An aspartate on an exposed helix was the most distinctive residue of this site on 50S ribosomal protein L7ae from Nitrososphaerota. Nearby lay a hydrophobic patch and the edge of a strand. The binder was a 119-residue nanobody, numbered sequentially along its chain rather than by an antibody scheme. All structures were computed, so every binding effect should be read as a prediction rather than a measurement.

Target: MWIKMSKVLEQVIKDSLSTKKCKIGGIAVLRSVKDSKLIVCSESLPVDTKNKITESAKSLNIPIYNFANTSMELGRFCKKPFKISVISIDNTSDSDISGVLEEINKEDDVKHG

Starting nanobody: QVQLVESGGGLVQAGGSLRLSCTASGRTSDLFAMAWFRQAPGKEREFLATVFLRNGSTYYMDSVKGRFTISRDKGKNTVYLQMDSLKPEDTAVYYCTANNPLDLTKKYWGQGTQVTVSS

Here is the predicted structure of the unmutated complex.
């Protein structure tokens, strides 16, 4: 069952792609965490790579959004003909992040588990 | 693991003021942002204000800008919502939220505090 990404996050990703202010893929993102303002991870990102990115992001205070679907769905969401396992965004403002949080926190936290 | 406890709710006359508090406990050093929401009976949950704990930046819903002020204490574990010029339509349960930077989709919620504004 899919959980739709917030409209604000969709716009943030779209803008980063059009201005080339992003990095795509586990290796590229891992090498550039310090320059990131927001990291979006799909469920398809290999666990080892996810752990390394998370460890680096924790030490640098870079926020992570865990996209609740596959790299194919994240690629489709970004309007790309290829899968995206992880994308880092270099130009997100605190205003944009506030909008993402508004949408996340507006919904009930219902877990399937 | 973080727990959030709201306080300061109650009954107040229209035109009055009220200050809500939200205290975070547990692993609070890893919190990214804290925010206030409210929900009136029969309505959707409504965003009010956010404060980012790293730099103190604040953001407000337009409809409450100028009447409500979000702030934090120097310990950075408590946030406040100062509500001025209260109206009956501000009657709601007010909720504090917080987000973990390592997964923004994982959020913490308080149990809520009731604010009732009588005419």
């Amino acid at each position: 069952m899919w959980i739709k990404m917030s409209k604000v996050l969709e716009q943030v990703i779209k803008d980063s792609l059009s201005t080339k202010k992003c990095k795509i893929g586990g290796i590229a993102v891992l090498r550039s965490v310090k320059d990131s303002k927001l990291i979006v991870c799909s469920e398809s990102l290999p666990v080892d790579t996810k752990n390394k990115i998370t460890e680096s992001a924790k030490s640098l205070n870079i926020p992570i959004y865990n996209f609740a679907n596959t790299s194919m769905e994240l690629g489709r969401f970004c309007k790309k003909p290829f899968k995206i396992s992880v994308i880092s965004i270099d130009n997100t403002s605190d205003s944009d992040i506030s909008g993402v949080l508004e949408e996340i926190n507006k919904e009930d936290d219902v877990k399937h588990g | 693991q973080v727990q959030l406890v709201e306080s300061g709710g109650g009954l107040v006359q229209a035109g009055g003021s009220l200050r809500l508090s939200c205290t975070a406990s547990g692993r609070t050093s890893d919190l990214f942002a804290m925010a206030w929401f409210r929900q009136a009976p029969g309505k959707e949950r409504e965003f009010l204000a956010t404060v980012f704990l790293r730099n103190g930046s604040t953001y407000y819903m337009d409809s409450v800008k100028g009447r409500f002020t979000i702030s934090r204490d120097k310990g950075k574990n408590t946030v406040y919502l100062q509500m001025d010029s209260l109206k009956p339509e501000d009657t709601a349960v007010y909720y504090c939220t917080a987000n973990n930077p390592l997964d923004l989709t994982k959020k913490y919620w308080g149990q809520g505090t009731q604010v009732t504004v009588s005419s």

The nanobody's CDR2 met that aspartate, target Asp94, while CDR3 ran along the strand at target Ile64 to Asn66. Each mutant was built on and compared with the reference, the best design so far. All swaps were in the binder.

## Mutant 1

Upon p.Tyr59Phe + p.Leu104Trp, the complex was predicted to form far less readily. Tyr59 in CDR2 had hydrogen-bonded to the backbone of target Ser95, and Leu104 in CDR3 had rested on target Pro63 and Leu101. The lost hydroxyl or the bulky indole may have been responsible, but no reliable binding arrangement emerged.

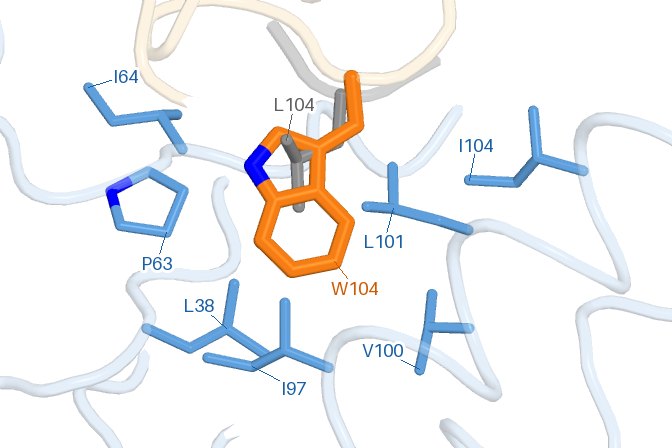
The p.Leu104Trp swap near target Pro63, Ile64 and Leu101, with the old side chain gray, the new one orange and target residues blue. Here and below, any dashes link polar atoms that lie close in one sampled model; the text counts only contacts that most of the models share.

## Mutant 2

With p.Thr50His, predicted affinity stayed about where it was. Thr50 in CDR2 had only grazed target Ser98, whereas histidine hydrogen-bonded to it and reached target Leu101 and Glu102. Binder Arg27 also came near target Lys58, and that repulsion perhaps offset the new contacts.

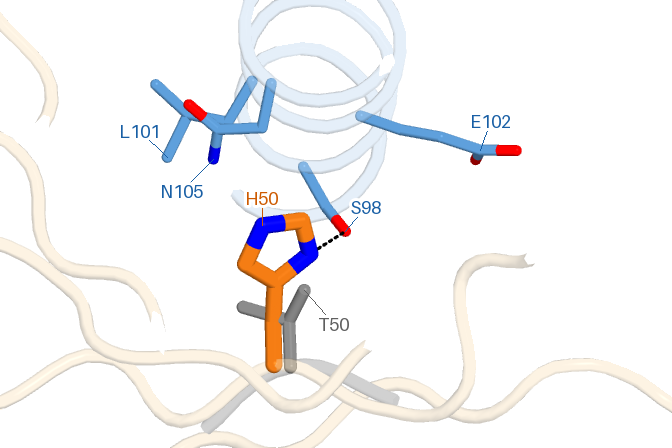
The p.Thr50His swap beside target Ser98, Leu101 and Glu102.

## Mutant 3

Variant p.Arg54Asn + p.Asp103Thr, modelled against the target, showed a large loss in affinity. Arg54 in CDR2 had hydrogen-bonded to the backbone of target Asn61, and Asp103 in CDR3 to target Asn66. The uncharged replacements may have missed those partners, though the placement was too uncertain to tell.

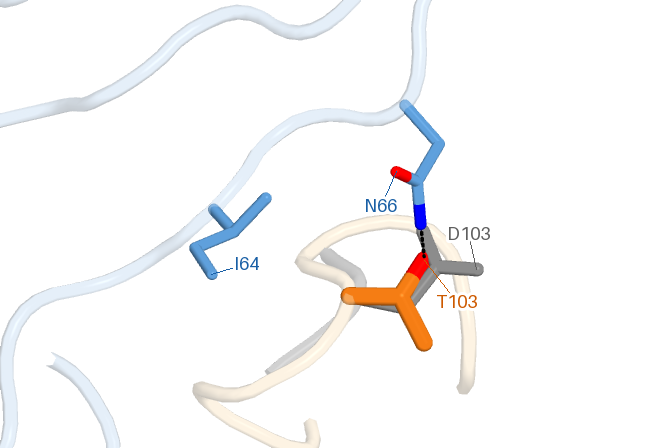
The p.Asp103Thr swap beside target Ile64 and Asn66.

## Mutant 4

Making p.Asn55His + p.Ser57Trp + p.Asp103Pro sent predicted binding sharply down. In CDR2, Asn55 had hydrogen-bonded to target Asp94, with Ser57 just brushing it. No dependable complex was found. Two rings could have crowded that spot, while proline, lacking a backbone NH, could have disrupted CDR3 along the strand.

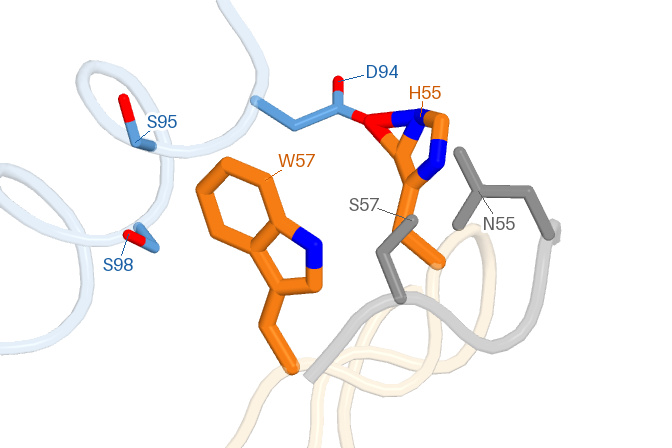
The p.Asn55His and p.Ser57Trp swaps near target Asp94, Ser95 and Ser98.

## Mutant 5

The p.Thr50Glu + p.Phe52Ile form was predicted to grip the target far less tightly. Phe52 in CDR2 had covered target Asp94, Ile97 and Ser98. The mutant lacked a convincing placement, possibly because it gave up that flat ring or put an acid near an already acidic helix.

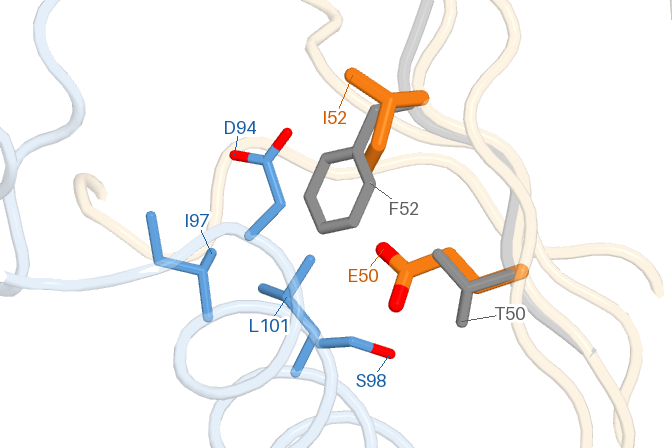
The p.Thr50Glu and p.Phe52Ile swaps, laid onto the earlier design's pose, near target Asp94, Ile97, Ser98 and Leu101.

## Mutant 6

The p.Ser57Asp + p.Pro101Arg variant was expected to bind more strongly than the reference. In CDR3, Arg101 kept proline's backbone hydrogen bond to target Ile64 and added a bond to target Asn61. Binder Arg54 gained a salt bridge with target Asp94. These gains apparently outweighed placing Asp57 near that same negative charge. This mutant became the reference.

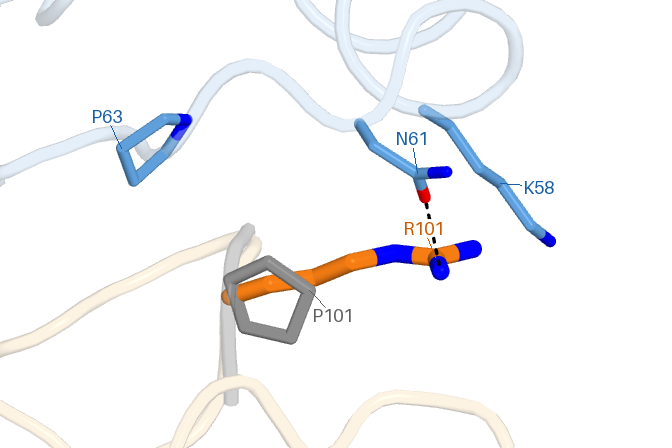
The p.Pro101Arg swap beside target Lys58, Asn61 and Pro63.

## Mutant 7

Upon p.Asp30Glu + p.Tyr59Leu, the modelled complex formed less readily. Tyr59 had spanned target Asp94, Ser95 and Ser98, but leucine reached only Ser95. In CDR1, Glu30 lost aspartate's faint contact with target Lys58, and framework Phe37 left target Lys106. Reduced coverage of the helix was a plausible cause.

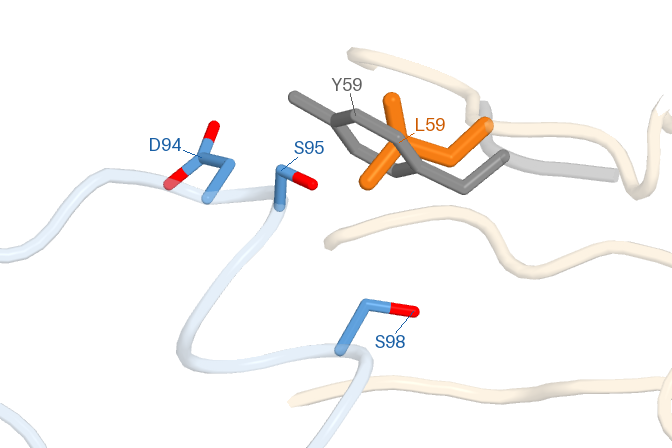
The p.Tyr59Leu swap near target Asp94, Ser95 and Ser98.

## Mutant 8

With p.Phe52Leu + p.Tyr59Ser + p.Lys107Arg, predicted affinity fell. Leu52 retained only target Asp94, and Ser59 traded the ring's packing for a hydrogen bond to target Glu102. Arg107 in CDR3 formed a salt bridge with target Asp108, but binder Asn99 lost target Leu101 and Asn105. The new polar contacts seemingly could not replace the lost packing.

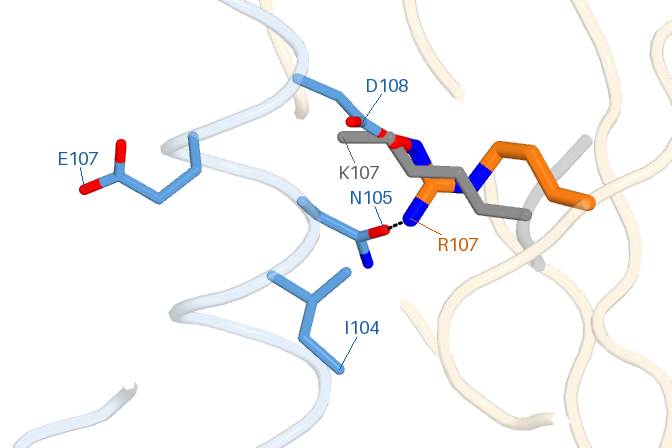
The p.Lys107Arg swap near target Ile104, Asn105, Glu107 and Asp108.

## Mutant 9

Variant p.Asp57Asn + p.Leu102Tyr + p.Lys107Ser showed a computed gain in affinity. Asn57 replaced a like-charge pairing with a hydrogen bond to target Asp94. In CDR3, Tyr102 kept leucine's packing on target Thr54 and Lys58 and added a backbone bond to target Asn66. Ser107 exchanged lysine's bonds to the backbone of target Ile104 and Glu107 for one to target Asn105. No swap was isolated, and all three entered the new reference.

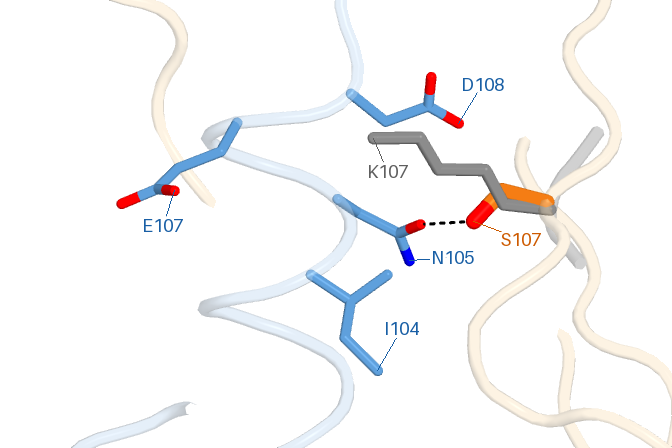
The p.Lys107Ser swap near target Ile104, Asn105, Glu107 and Asp108.

## Mutant 10

Introducing p.Thr50Ile + p.Asp103Gly + p.Leu104Arg drove predicted binding far down. Thr50 had made little contact, but Asp103 and Leu104 had held the target's strand. Glycine removed the side chain facing target Asn66, and arginine brought charge to a hydrophobic patch. Either could explain why no credible complex appeared.

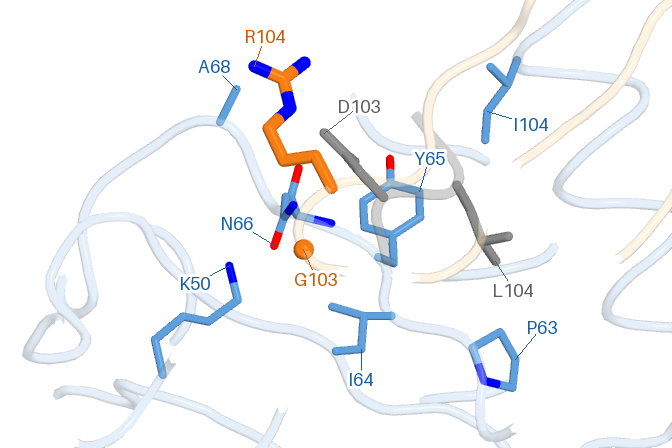
The p.Asp103Gly and p.Leu104Arg swaps, laid onto the earlier design's pose, along target Pro63 to Asn66.

## Mutant 11

The p.Thr105Arg form gripped the target more tightly in the prediction. Like threonine, this CDR3 arginine lay against target Tyr65, and binder Arg101 gained a hydrogen bond to the backbone of target Lys58. The longer side chain may have suited the aromatic ring or helped settle the loop. The swap was carried into the reference.

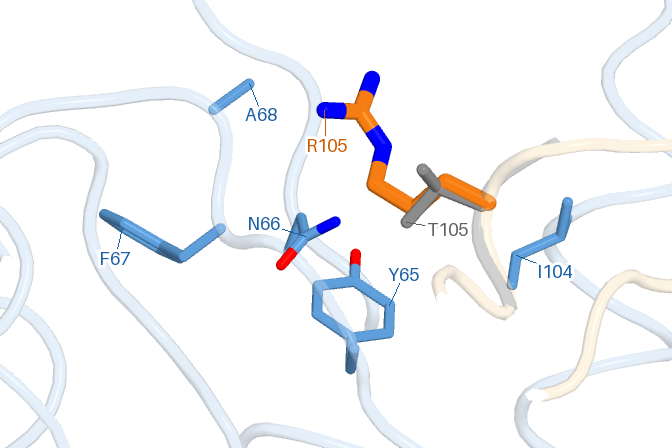
The p.Thr105Arg swap beside target Tyr65, Phe67 and Ile104.

## Mutant 12

The p.Phe52His + p.Arg101Gln + p.Arg105Phe variant was expected to bind far more weakly than the reference. His52 hydrogen-bonded to target Asp94 and Ser98, and Phe105 added packing on target Ile3 and Ile104. Gln101 traded bonds to target Lys58 and Asn61 for the backbone of target Ala57 and Ile62, while binder Asp103 lost its bond to the backbone of target Asn66. These contacts did not explain so large a drop.

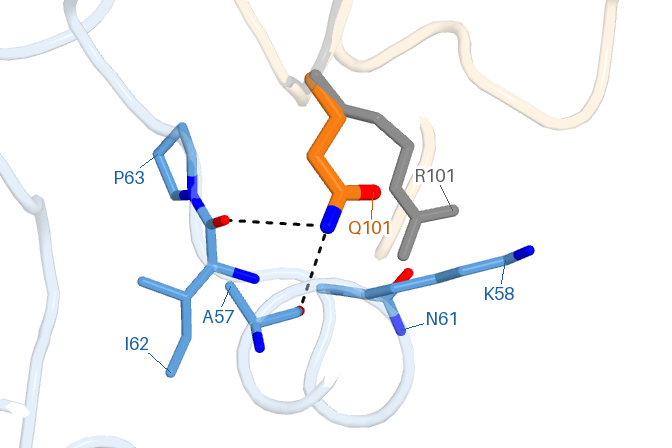
The p.Arg101Gln swap near target Ala57, Lys58, Asn61 and Ile62.

## Mutant 13

Upon p.Phe32Tyr + p.Arg54Gly + p.Asn55Asp, the complex was predicted to form less readily. In CDR1, Tyr32 kept target Pro63 but lost target Ile97. Glycine gave up arginine's bonds to target Asn61 and Asp94, and Asp55 turned a hydrogen bond with Asp94 into a likely repulsion.

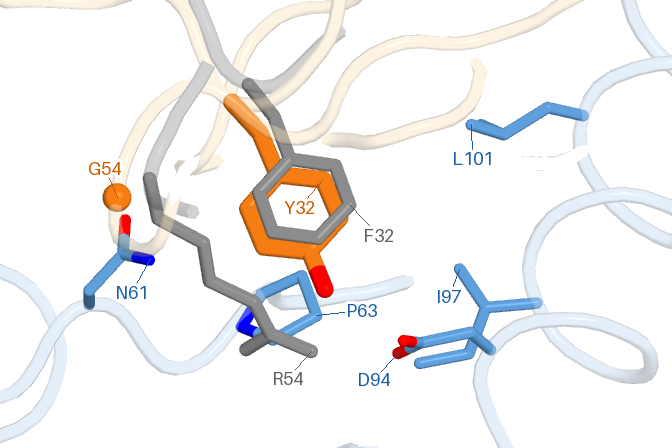
The p.Phe32Tyr and p.Arg54Gly swaps near target Asn61, Pro63, Asp94 and Ile97.

## Mutant 14

With p.Arg54Tyr + p.Ser107Leu, computed affinity dropped. Tyr54 still touched target Asn61 but offered target Asp94 a hydrogen bond instead of a salt bridge. Leu107 packed on target Asn105 without serine's hydrogen bond, and binder Arg45, Asn99 and Trp109 also lost contacts there. That loosened network may have mattered.

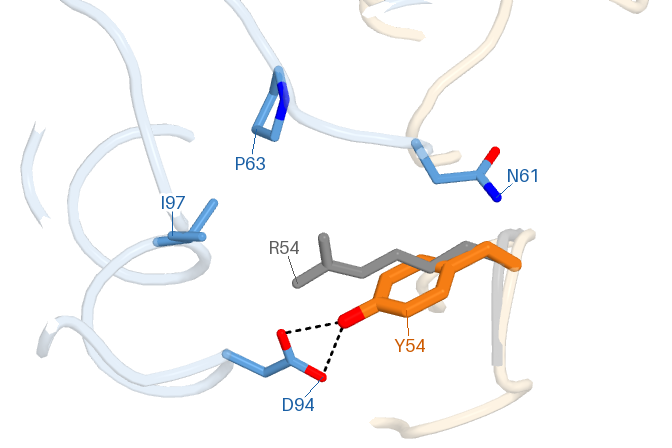
The p.Arg54Tyr swap near target Asn61 and Asp94.

## Mutant 15

Variant p.Phe52Tyr + p.Asp103Glu + p.Leu104Ile showed a large predicted loss in affinity. Tyr52 added hydrogen bonds and Ile104 touched more of the target. However, Glu103 lost aspartate's bonds to the backbone of target Ile64 and Asn66, and binder Tyr102 lost its bond to Asn66. The conservative swaps may have disturbed the fit along the strand.

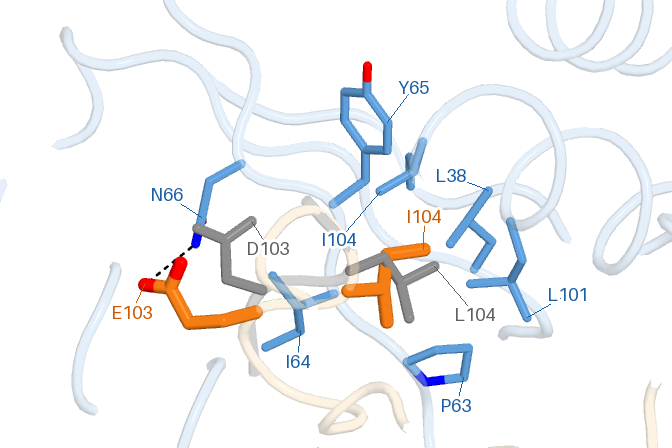
The p.Asp103Glu and p.Leu104Ile swaps near target Pro63, Ile64, Asn66 and Leu101.

## Mutant 16

Making p.Phe32Tyr + p.Arg54Lys + p.Ser107Asn left predicted binding about level, and the reference stood. Tyr32 traded target Ile97 for Asn61. Lys54 merely rested on target Asn61, while Asn107 preserved the hydrogen bond to target Asn105. Binder Thr50 gained a bond to target Ser98. Arginine's salt bridge therefore seemed dispensable in this combination.

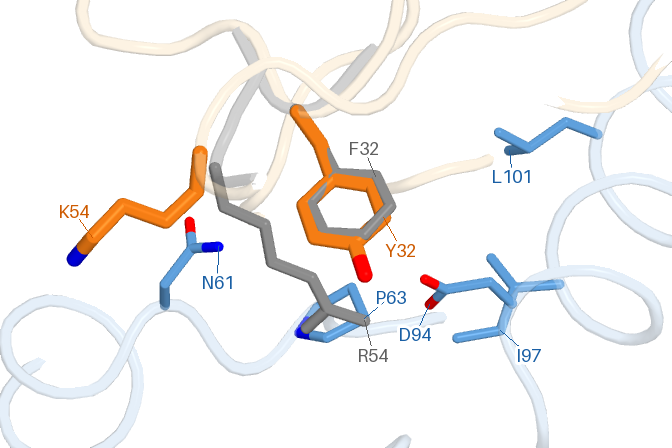
The p.Phe32Tyr and p.Arg54Lys swaps near target Asn61, Pro63, Asp94 and Ile97.

## Mutant 17

The p.Phe52Asn form was predicted to hold the target far less tightly. Asparagine only skimmed target Asp94 and abandoned Ile97 and Ser98. Binder Arg54 and Tyr59 also lost contacts with Asp94. This lone swap suggested that the phenyl ring both covered the helix and supported its neighbours.

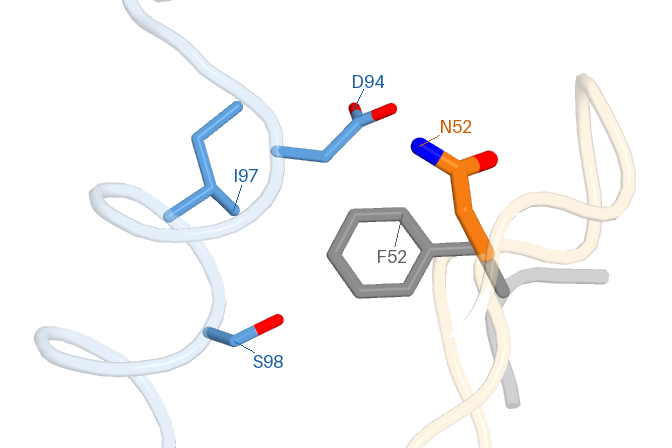
The p.Phe52Asn swap near target Asp94, Ile97 and Ser98.

## What the predictions favored

The best design was mutant 11, carrying p.Ser57Asn + p.Pro101Arg + p.Leu102Tyr + p.Thr105Arg + p.Lys107Ser. It was predicted to bind far better than the start, with a confidently modelled interface.

Final nanobody: QVQLVESGGGLVQAGGSLRLSCTASGRTSDLFAMAWFRQAPGKEREFLATVFLRNGNTYYMDSVKGRFTISRDKGKNTVYLQMDSLKPEDTAVYYCTANNRYDLRKSYWGQGTQVTVSS

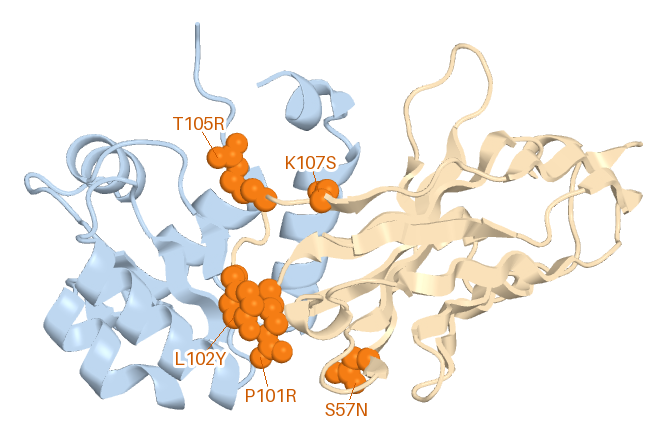
The final complex, with the target pale blue, the binder pale orange and side chains differing from the start as orange spheres.

On the target's helix from Asp94 to Ser98, the predictions favored aromatic cover from binder Phe52 and Tyr59, with hydrogen-bond donors at 54, 55 and 57 around Asp94. Further along, they favored a small polar residue at binder 107 for target Asn105.

Along the target's strand, they favored backbone pairing by CDR3, with binder Asp103 facing target Asn66 and binder Leu104 on target Pro63 and Leu101. Binder Arg101 suited target Asn61, Tyr102 suited target Thr54 and Lys58, and Arg105 suited target Tyr65.

The clearest thing to avoid was losing Phe52. Every mutant altering binder 59, 103 or 104 also fared worse, though always alongside other swaps. Acids beside target Asp94 looked unhelpful, although one was tolerated, and extra contacts did not make up for disturbed strand pairing or lost aromatic packing.